The surface this binder covers is a patch of short strands and neighbouring loops on a DUF2190 family protein from Chromobacteriaceae. The strands offer exposed backbone and a mix of acidic, aromatic and aliphatic side chains. The binder is an antibody Fv. Every structure and binding outcome here is computed, not measured.

Target: MRNYKSTGATLTQVATAVTASGDPVLNGNLFSVAQHAAAIGDPLSSTTLGVYELPKDAAAVFTLGEEVWFDPAAKTCGEKAAGKHLIGTAFAAAANGSTSVDVRLNGTSTTVAA

Starting design: VH: QVQLVQSGAEVKKPGSSVKVSCKASGGVSSFFPLSWVRQAPGQGLEWMGWIIISSGATNYAQKFQGRVIITADESSNTAYMELNSLKSEDTAVYYCAKKPGGFYLEGLDGEGGDFFIWGQGTMVTVSS VL: DIVLTQTPLSLPVSLGDQASISCRSSQSLLITFGLSNLHWYLQKPGQSPKLLIYKATIRQSGVPDRFSGSGSGTDFTLKISRVEAEDLGVYFCSQTSKSGRLTFGAGTKLELK

Predicted starting complex, target first:
């Protein structure tokens, strides 16, 4: 197979913001997690699959398996609302007041809530 | 390289205030809590509160509620801790401490092996 | 609030001894994949704490293999198989709650007899 490039689990993109290792990165409908720090304009390697602790809207509440919606303005995970991107499912419960949620990334293009 | 660098030592009189800075550099995430922790001479570590630099959200230990103000400057990835109405028992080394990013079970877990990084500490001496 | 209770508070040793330090949590520290959110630090005089073990069992890069962490949930142990002079100091266990609050054990001073 001569047109195979990669599994698609990782990618290199150009950083559009100052980025730290583990930061959420959204490029169009492609959600990923940064594998390292990058300055604006630098190459950034990121991953689209796996289970990651991601920043959470403190008021959001999740149970295991619940959909996780990413707010691109706040850069936090929360419950479904207009403009948020579906990125995966909660891999453990996350209570009101928690600063993070464990998310299993779905690894597909995101769906944007209406 | 991931670092937390704090401002220098301070000598203060009772009743005054102190403001300590902590600059994060080398790829430290601004989306997770940065904590302030103090250690009086010969004593254990005492958590004071945290800030999420990206949002300005804070959470304070009950003991310090009303006396501590934690702020941030997102553009410089710097946090500040101000402690008011200083008393001699506030003499301590003040640390900032933070995990550099989120917890990773698959993918990046090995790269976030340092779960907490600590600033070098800032000695604050309160004496008349 | 989560309370971490360390025992002993002082541990006199000879060089080459095995040392064992206990940390008990008032609440379970279990997180995803059977890991526990409990960490061990060494603090030498005049220095900030340095991470030894994170998530109860995982040795930080650069930490000698004579250090090992064990335990899960509420009961945790740090072991040093052969104490060396550079291992002397105060050892702390620490945890971060889901709301980001940190708590610390009172510390165990590892010192020469």
């Amino acid at each position: 197979m001569r047109n195979y490039k990669s599994t698609g689990a990782t990618l290199t993109q150009v950083a559009t913001a100052v980025t730290a290792s583990g930061d959420p990165v959204l490029n169009g409908n492609l959600f990923s997690v940064a594998q390292h720090a990058a300055a604006i304009g630098d190459p950034l390697s990121s991953t689209t699959l796996g289970v990651y602790e991601l920043p959470k809207d403190a008021a959001a509440v999740f149970t295991l398996g619940e959909e996780v919606w990413f707010d691109p303005a706040a850069k936090t995970c929360g419950e479904k609302a207009a403009g948020k991107h579906l990125i995966g499912t909660a891999f453990a419960a996350a209570a009101n007041g928690s600063t993070s949620v464990d998310v299993r990334l779905n690894g597909t293009s995101t769906t944007v809530a209406a | 390289q991931v670092q937390l660098v704090q401002s220098g030592a301070e000598v203060k009189k009772p009743g005054s205030s102190v403001k300590v800075s902590c600059k994060a550099s080398g790829g430290v995430s601004s989306f997770f809590p940065l904590s302030w922790v103090r250690q009086a001479p010969g004593q254990g570590l005492e958590w004071m509160g945290w800030i999420i630099i990206s949002s300005g959200a804070t959470n304070y230990a009950q003991k310090f509620q009303g006396r501590v103000i934690i702020t941030a400057d997102e553009s410089s990835n710097t946090a500040y801790m101000e402690l008011n109405s200083l008393k001699s028992e506030d003499t301590a080394v003040y640390y900032c401490a933070k995990k550099p990013g989120g917890f990773y079970l698959e993918g990046l877990d090995g790269e976030g092996g340092d779960f907490f990084i600590w600033g070098q500490g800032t000695m604050v001496t309160v004496s008349s | 609030d989560i309370v971490l209770t360390q025992t002993p508070l002082s541990l006199p040793v000879s060089l080459g001894d095995q040392a064992s330090i206990s940390c008990r949590s008032s609440q379970s520290l279990l997180i995803t994949f059977g890991l526990s959110n409990l960490h061990w630090y060494l603090q030498k005089p005049g220095q900030s704490p340095k991470l030894l073990i994170y998530k109860a069992t995982i040795r930080q890069s650069g930490v000698p293999d004579r250090f090992s962490g064990s335990g899960s949930g509420t009961d945790f142990t740090l072991k040093i198989s052969r104490v060396e002079a550079e291992d002397l100091g105060v050892y702390f266990c620490s945890q971060t709650s889901k709301s980001g609050r940190l708590t610390f054990g009172a510390g165990t001073k590892l010192e020469l007899k």

Numbering is sequential along each chain. Binder residues are marked VH or VL, and unmarked residues are the target's. At the outset, VH CDR-H3 lies along the strand from Val51 to Glu53, CDR-H1 reaches Asp23 and Pro55, and VL meets Phe91, Thr99 and Asp102. Each mutant is built on the running best, initially the starting design.

We begin with VH G107E and VL S99T. VH Gly107 in CDR-H3 has no steady contact, and VL Ser99 in CDR-L3 grazes the loop from Gly97 to Thr99. With both in place, the target is predicted to be engaged about as well as by the running best, which stands. VL Thr99 packs on Gly97, VH Glu107 finds no partner, and VL Thr32 leaves Phe91, so small changes may cancel.

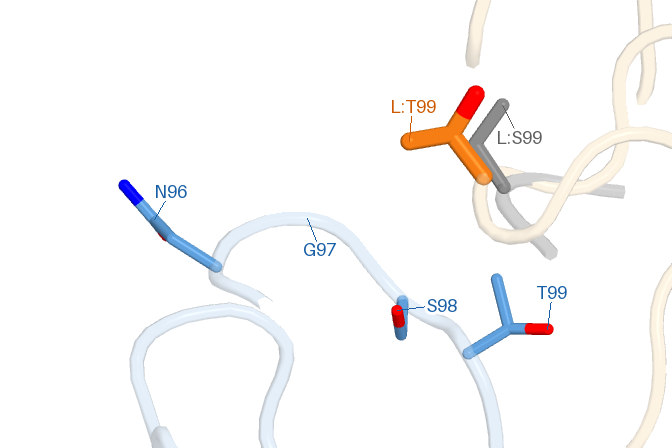
VL S99T beside Gly97, Ser98 and Thr99, with the old side chain gray, the new one orange and target residues blue. Dashes in these pictures mark polar contacts in a single prediction; a bond that most other predictions lack is treated as absent in the text.

Next come VH I52K and VH L108H. VH Ile52 in CDR-H2 brushes Thr99, while VH Leu108 in CDR-H3 has no regular partner. The model suggests that the pair leaves affinity lower than before. VH Lys52 hydrogen-bonds to the backbone of Lys56 and Thr99, VH His108 stays unengaged, and VL Thr32 loses Phe91. The new bonds may not repay the cost of stripping water from a lysine.

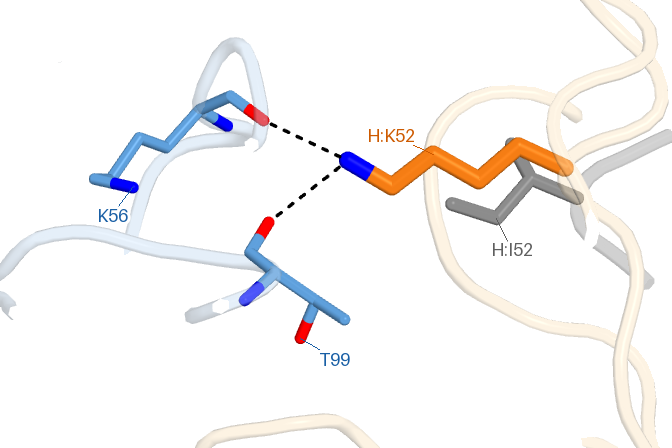
VH I52K with Lys56 and Thr99.

VH G102P and VH Y104M alter CDR-H3, where the glycine skims Glu53 and the tyrosine rests on Tyr52. With them, the binder is expected to bind about as before, and neither is kept. VH Pro102 packs on Gly22 and Glu53, but VH Met104 only grazes Ser21, and VH Phe103 loses its backbone pairing with Glu53. New packing may offset the losses.

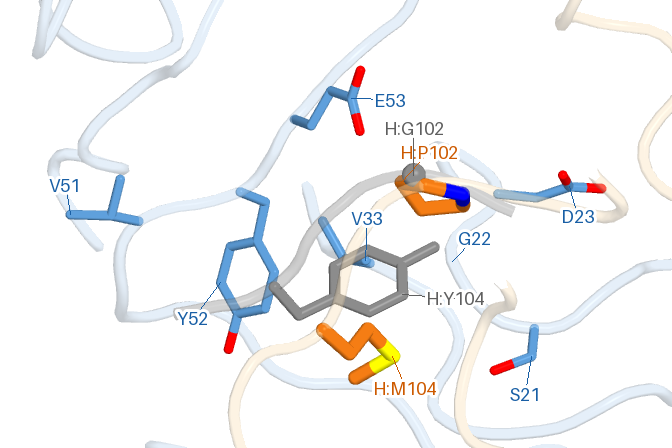
VH G102P and VH Y104M near Ser21, Gly22, Tyr52 and Glu53.

The binder is now altered by VH S29I and VH L108A, replacing a CDR-H1 serine hydrogen-bonded to Asp23 and the unengaged leucine. Its predicted grip is greatly loosened. The model cannot place this mutant reliably. Isoleucine has no hydroxyl to offer Asp23, a plausible cause, though the leucine might also support its own loop.

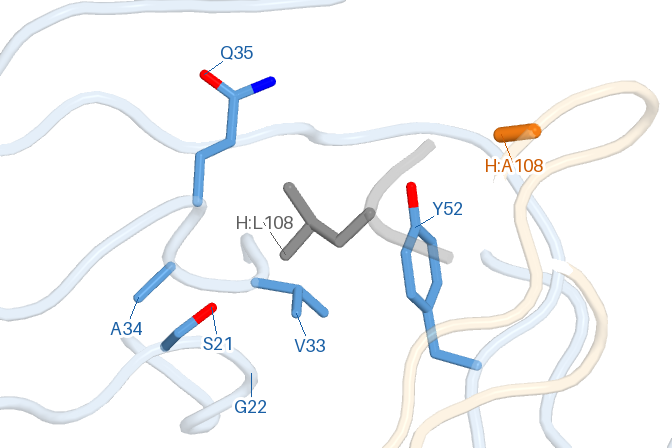
VH L108A near Val33, Gln35 and Tyr52, with the mutant laid onto the earlier design's pose.

VH G102Q and VL T32K replace the glycine beside Glu53 and a CDR-L1 threonine that packs on Phe91 and hydrogen-bonds to Asp102. Predicted affinity falls sharply. VL Lys32 forms a salt bridge with Asp102 and VH Gln102 makes only glancing contacts, while VH Phe103 loses its backbone pairing and VH Tyr104 leaves Tyr52. The proline mutant tolerated similar losses, so these alone do not explain the drop.

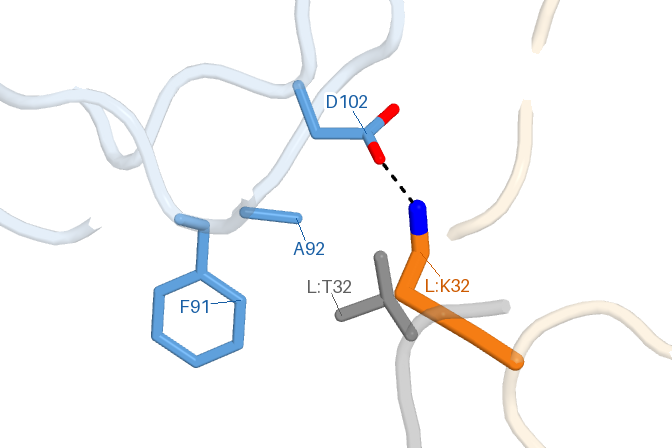
VL T32K with Phe91, Ala92 and Asp102.

VH V28Y and VH S29Y put tyrosines in CDR-H1, where the valine brushes Ala20 and the serine bonds to Asp23. Computationally, this mutant compares very unfavorably with the running best. No dependable pose emerges. Adjacent rings may be too bulky here, and both mutants lacking VH Ser29 have fared badly, though neither isolates it.

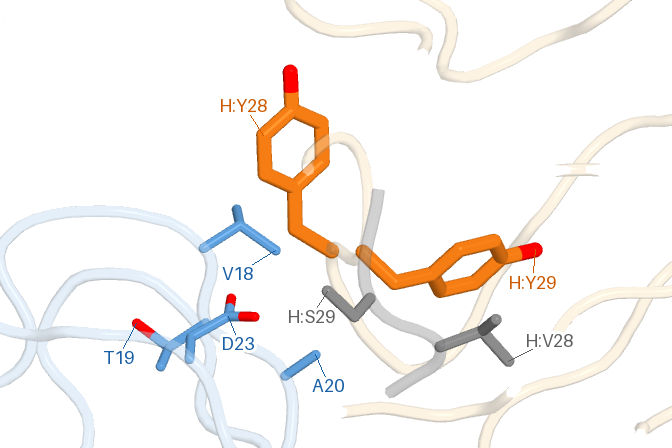
VH V28Y and VH S29Y near Val18, Thr19, Ala20 and Asp23.

VH P33I and VH L108I replace a CDR-H1 proline lying against Thr99 and the unengaged leucine. With these in place, the target is predicted to be engaged far worse than by the running best. The placement is again uncertain. Proline's ring may fix the loop's shape, but every replacement of VH Leu108 has also accompanied a decline.

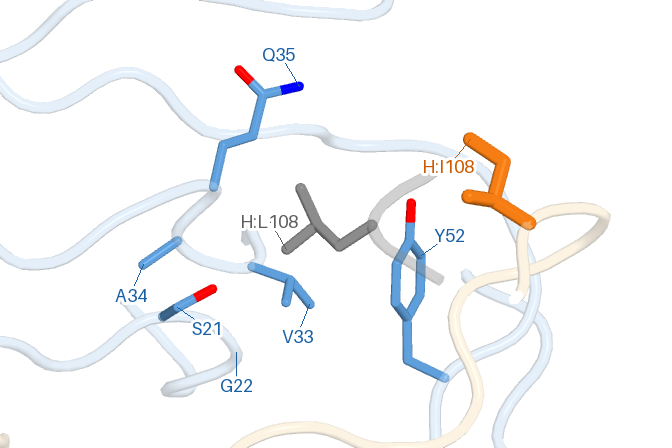
VH L108I near Val33, Gln35 and Tyr52, with the mutant superposed on the earlier design's pose.

VH F31L comes with VH G107R. The CDR-H1 phenylalanine packs on Asp23, Pro55 and Lys75, and the glycine has no steady partner. The model suggests that affinity is higher than before, and this becomes the running best. VH Leu31 keeps Pro55 and Lys75 and trades Asp23 for Pro24, while VH Arg107 makes no steady contact. A branched aliphatic side chain may fit better among the prolines, although the arginine could help indirectly on this acidic patch.

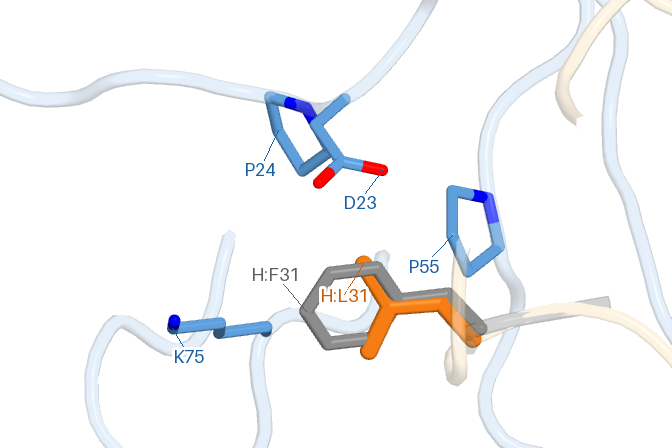
VH F31L among Asp23, Pro24, Pro55 and Lys75.

VH L31Y and VL F33L replace that leucine and a CDR-L1 phenylalanine resting on Val51 and Phe91. The binder is then expected to bind more loosely. VH Tyr31 misses Pro24, and VL Leu33 leaves Val51 and scarcely reaches Phe91. Either loss of nonpolar packing could be responsible.

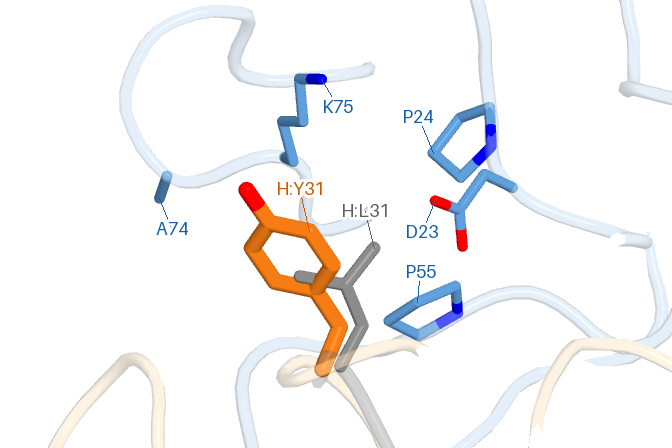
VH L31Y near Pro24, Pro55 and Lys75.

VH P100L and VH Y104S change a CDR-H3 proline that grazes Ala20 and Ser21, and the tyrosine on Tyr52. The modelled grip tightens, and both are carried forward. VH Ser104 still touches Tyr52, VH Leu100 has no steady contact, and VH Phe32 leaves Glu53. The contacts do not explain the gain; perhaps the loop settles more easily.

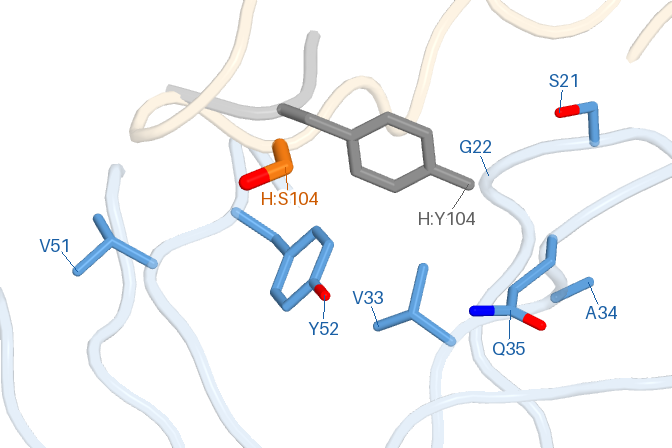
VH Y104S near Val51 and Tyr52.

VH V28I and VH L31F enlarge the valine near Ala20 and the leucine on Pro24, Pro55 and Lys75. Affinity will probably decrease a great deal. VH Ile28 still only brushes Ala20, and VH Phe31 lacks the Pro24 contact, although VH Phe32 regains Glu53. This fits a preference for leucine, but the size of the drop may involve both replacements.

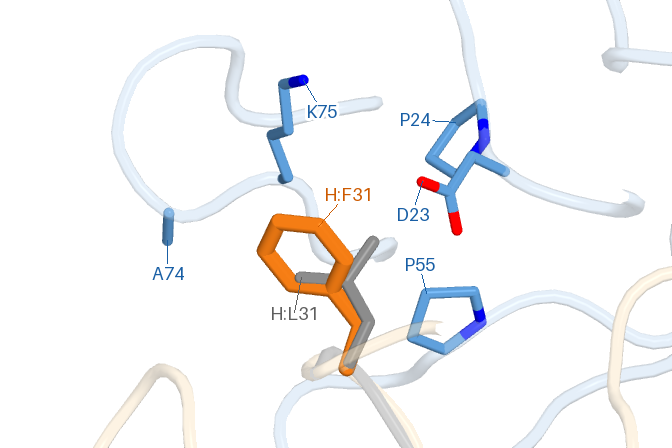
VH L31F near Pro24, Pro55 and Lys75.

In VH S104N with VH L105F, the serine touches Tyr52, while the CDR-H3 leucine now pairs its backbone with Val51 and packs on Val51 and Asp102. Computationally, the mutant compares favorably with the running best and takes its place. VH Asn104 stays on Tyr52, and VH Phe105 keeps the leucine's contacts while adding Tyr52 and Glu53. VH Phe103 and VH Glu106 gain hydrogen bonds with Glu53 and Val51, respectively. The broad ring may seat the loop more closely along the strand, though the asparagine could share the credit.

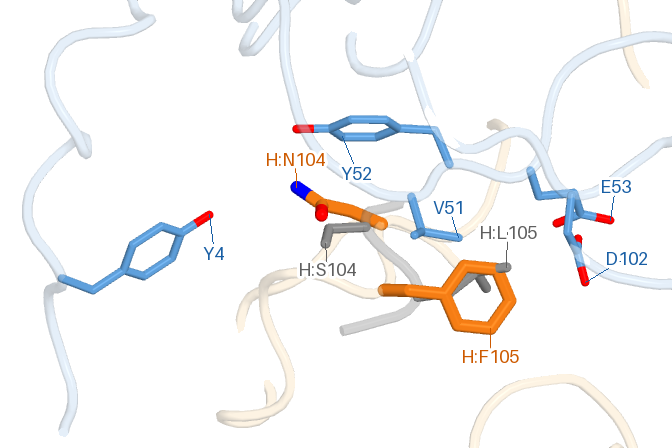
VH S104N and VH L105F with Val51, Tyr52, Glu53 and Asp102.

VH V28P and VH L31A again replace the valine by Ala20 and the leucine among the prolines. With them, predicted engagement is much worse than for the running best. VH Pro28 packs on Val18, Thr19, Ala20 and Asp23, but VH Ala31 retains only Pro55, and VH Ser29 loses its bond to Asp23. Alanine seems too short, and proline may bend the loop unhelpfully.

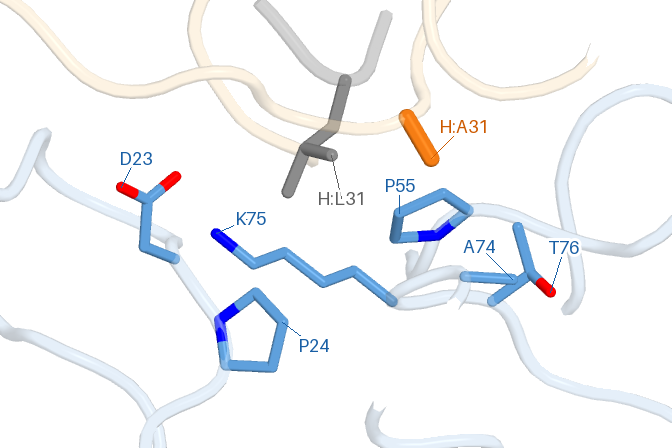
VH L31A near Pro24, Pro55 and Lys75.

VH F32D and VH G101K replace a CDR-H1 ring packed on Glu53, Leu54 and Pro55, and a CDR-H3 glycine skimming Ser21. The model suggests far lower affinity than before. The binder takes a different pose, with neither new residue in steady contact. In the old pose, aspartate would likely sacrifice the ring's packing and repel Glu53.

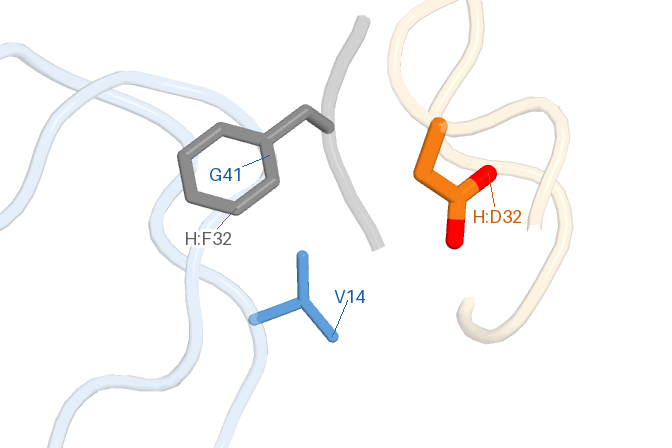
VH F32D near Val14 and Gly41, with the old binder laid onto the new pose.

VH L31F is paired with VH N104R, replacing the leucine on Pro24, Pro55 and Lys75 and the asparagine on Tyr52. The binder is expected to bind more loosely. VH Arg104 keeps Tyr52 and hydrogen-bonds to the backbone of Gln35, while VH Phe31 exchanges Pro24 for Asp23. The ring is again a suspect, though arginine's length may carry its own cost.

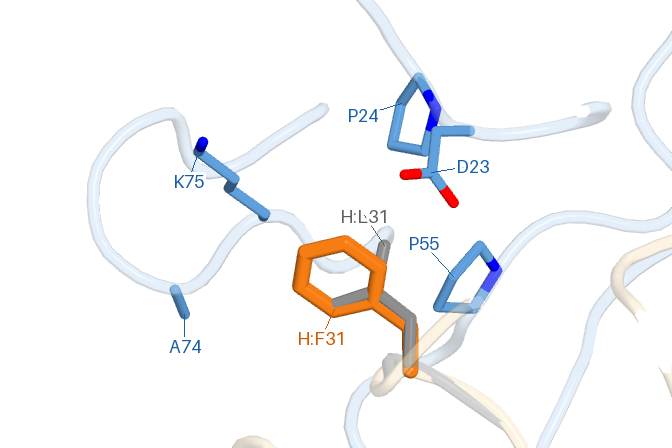
VH L31F with Asp23, Pro24, Pro55 and Lys75.

VH L100K and VL S99N change residues that now only graze the target, the leucine at Ser21 and the serine from Gly97 to Thr99. The predicted grip stays about as it was, and neither is kept. VH Lys100 has no steady partner and VL Asn99 brushes the same loop, suggesting that both sites are peripheral.

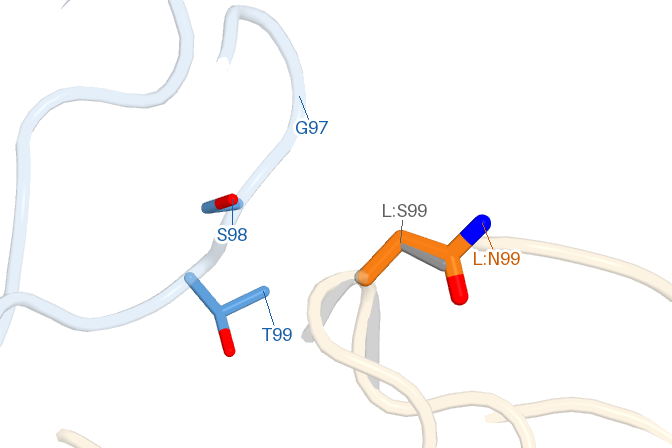
VL S99N beside Gly97, Ser98 and Thr99.

VH R107H and VL F33Y replace the unengaged arginine and the ring on Val51 and Phe91. Affinity will probably stay put, and the running best stands. VH His107 touches Asn3, and VL Tyr33 preserves the packing, so the added hydroxyl appears to be tolerated.

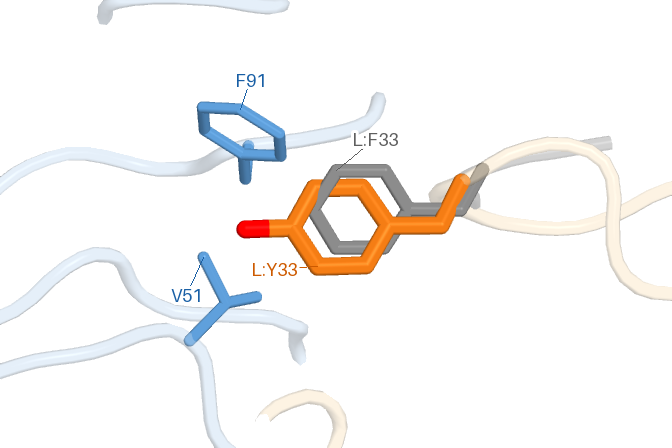
VL F33Y against Val51 and Phe91.

The best design overall carries VH F31L, P100L, Y104N, L105F and G107R, with VL unchanged. It is predicted to bind far better than the starting design, with a confidently modelled interface.

Final design: VH: QVQLVQSGAEVKKPGSSVKVSCKASGGVSSLFPLSWVRQAPGQGLEWMGWIIISSGATNYAQKFQGRVIITADESSNTAYMELNSLKSEDTAVYYCAKKLGGFNFERLDGEGGDFFIWGQGTMVTVSS VL: DIVLTQTPLSLPVSLGDQASISCRSSQSLLITFGLSNLHWYLQKPGQSPKLLIYKATIRQSGVPDRFSGSGSGTDFTLKISRVEAEDLGVYFCSQTSKSGRLTFGAGTKLELK

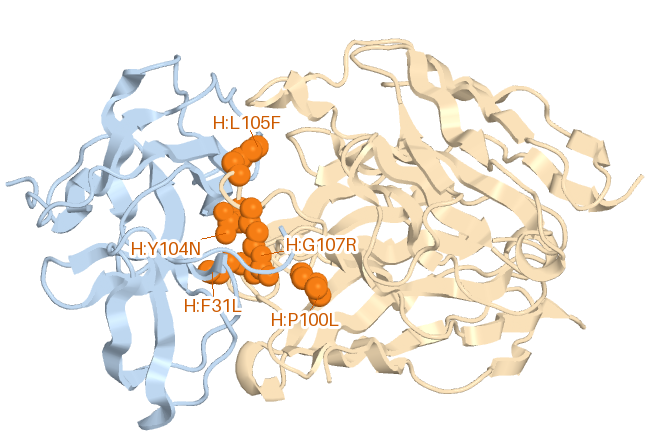
The whole final complex, with the target pale blue, the binder pale orange and side chains that differ from the start as orange spheres.

The predictions favor a CDR-H3 that pairs its backbone with Val51 and Glu53, with phenylalanine at VH 105 spread over that strand, a compact polar residue at VH 104, and VH Lys99 forming a salt bridge with Glu53. In CDR-H1 they favor serine at VH 29 for Asp23, leucine at VH 31 among Pro24, Pro55 and Lys75, and phenylalanine at VH 32. VH Pro33, VH Trp50 and the backbone of VL Lys98 hold Thr99, while threonine at VL 32 meets Asp102 and an aromatic ring at VL 33 covers Val51 and Phe91. VL 99 and VH 107 appear tolerant.

Because replacements came in pairs, these preferences are inferences. The predictions discourage rings or alanine at VH 31, an acid at VH 32, and disturbing VH Val28, Ser29, Pro33 or Leu108. They also warn against lengthening a side chain merely to add a hydrogen bond or salt bridge: lysine at VH 52 or VL 32 and arginine at VH 104 each made one, in mutants predicted to bind more weakly.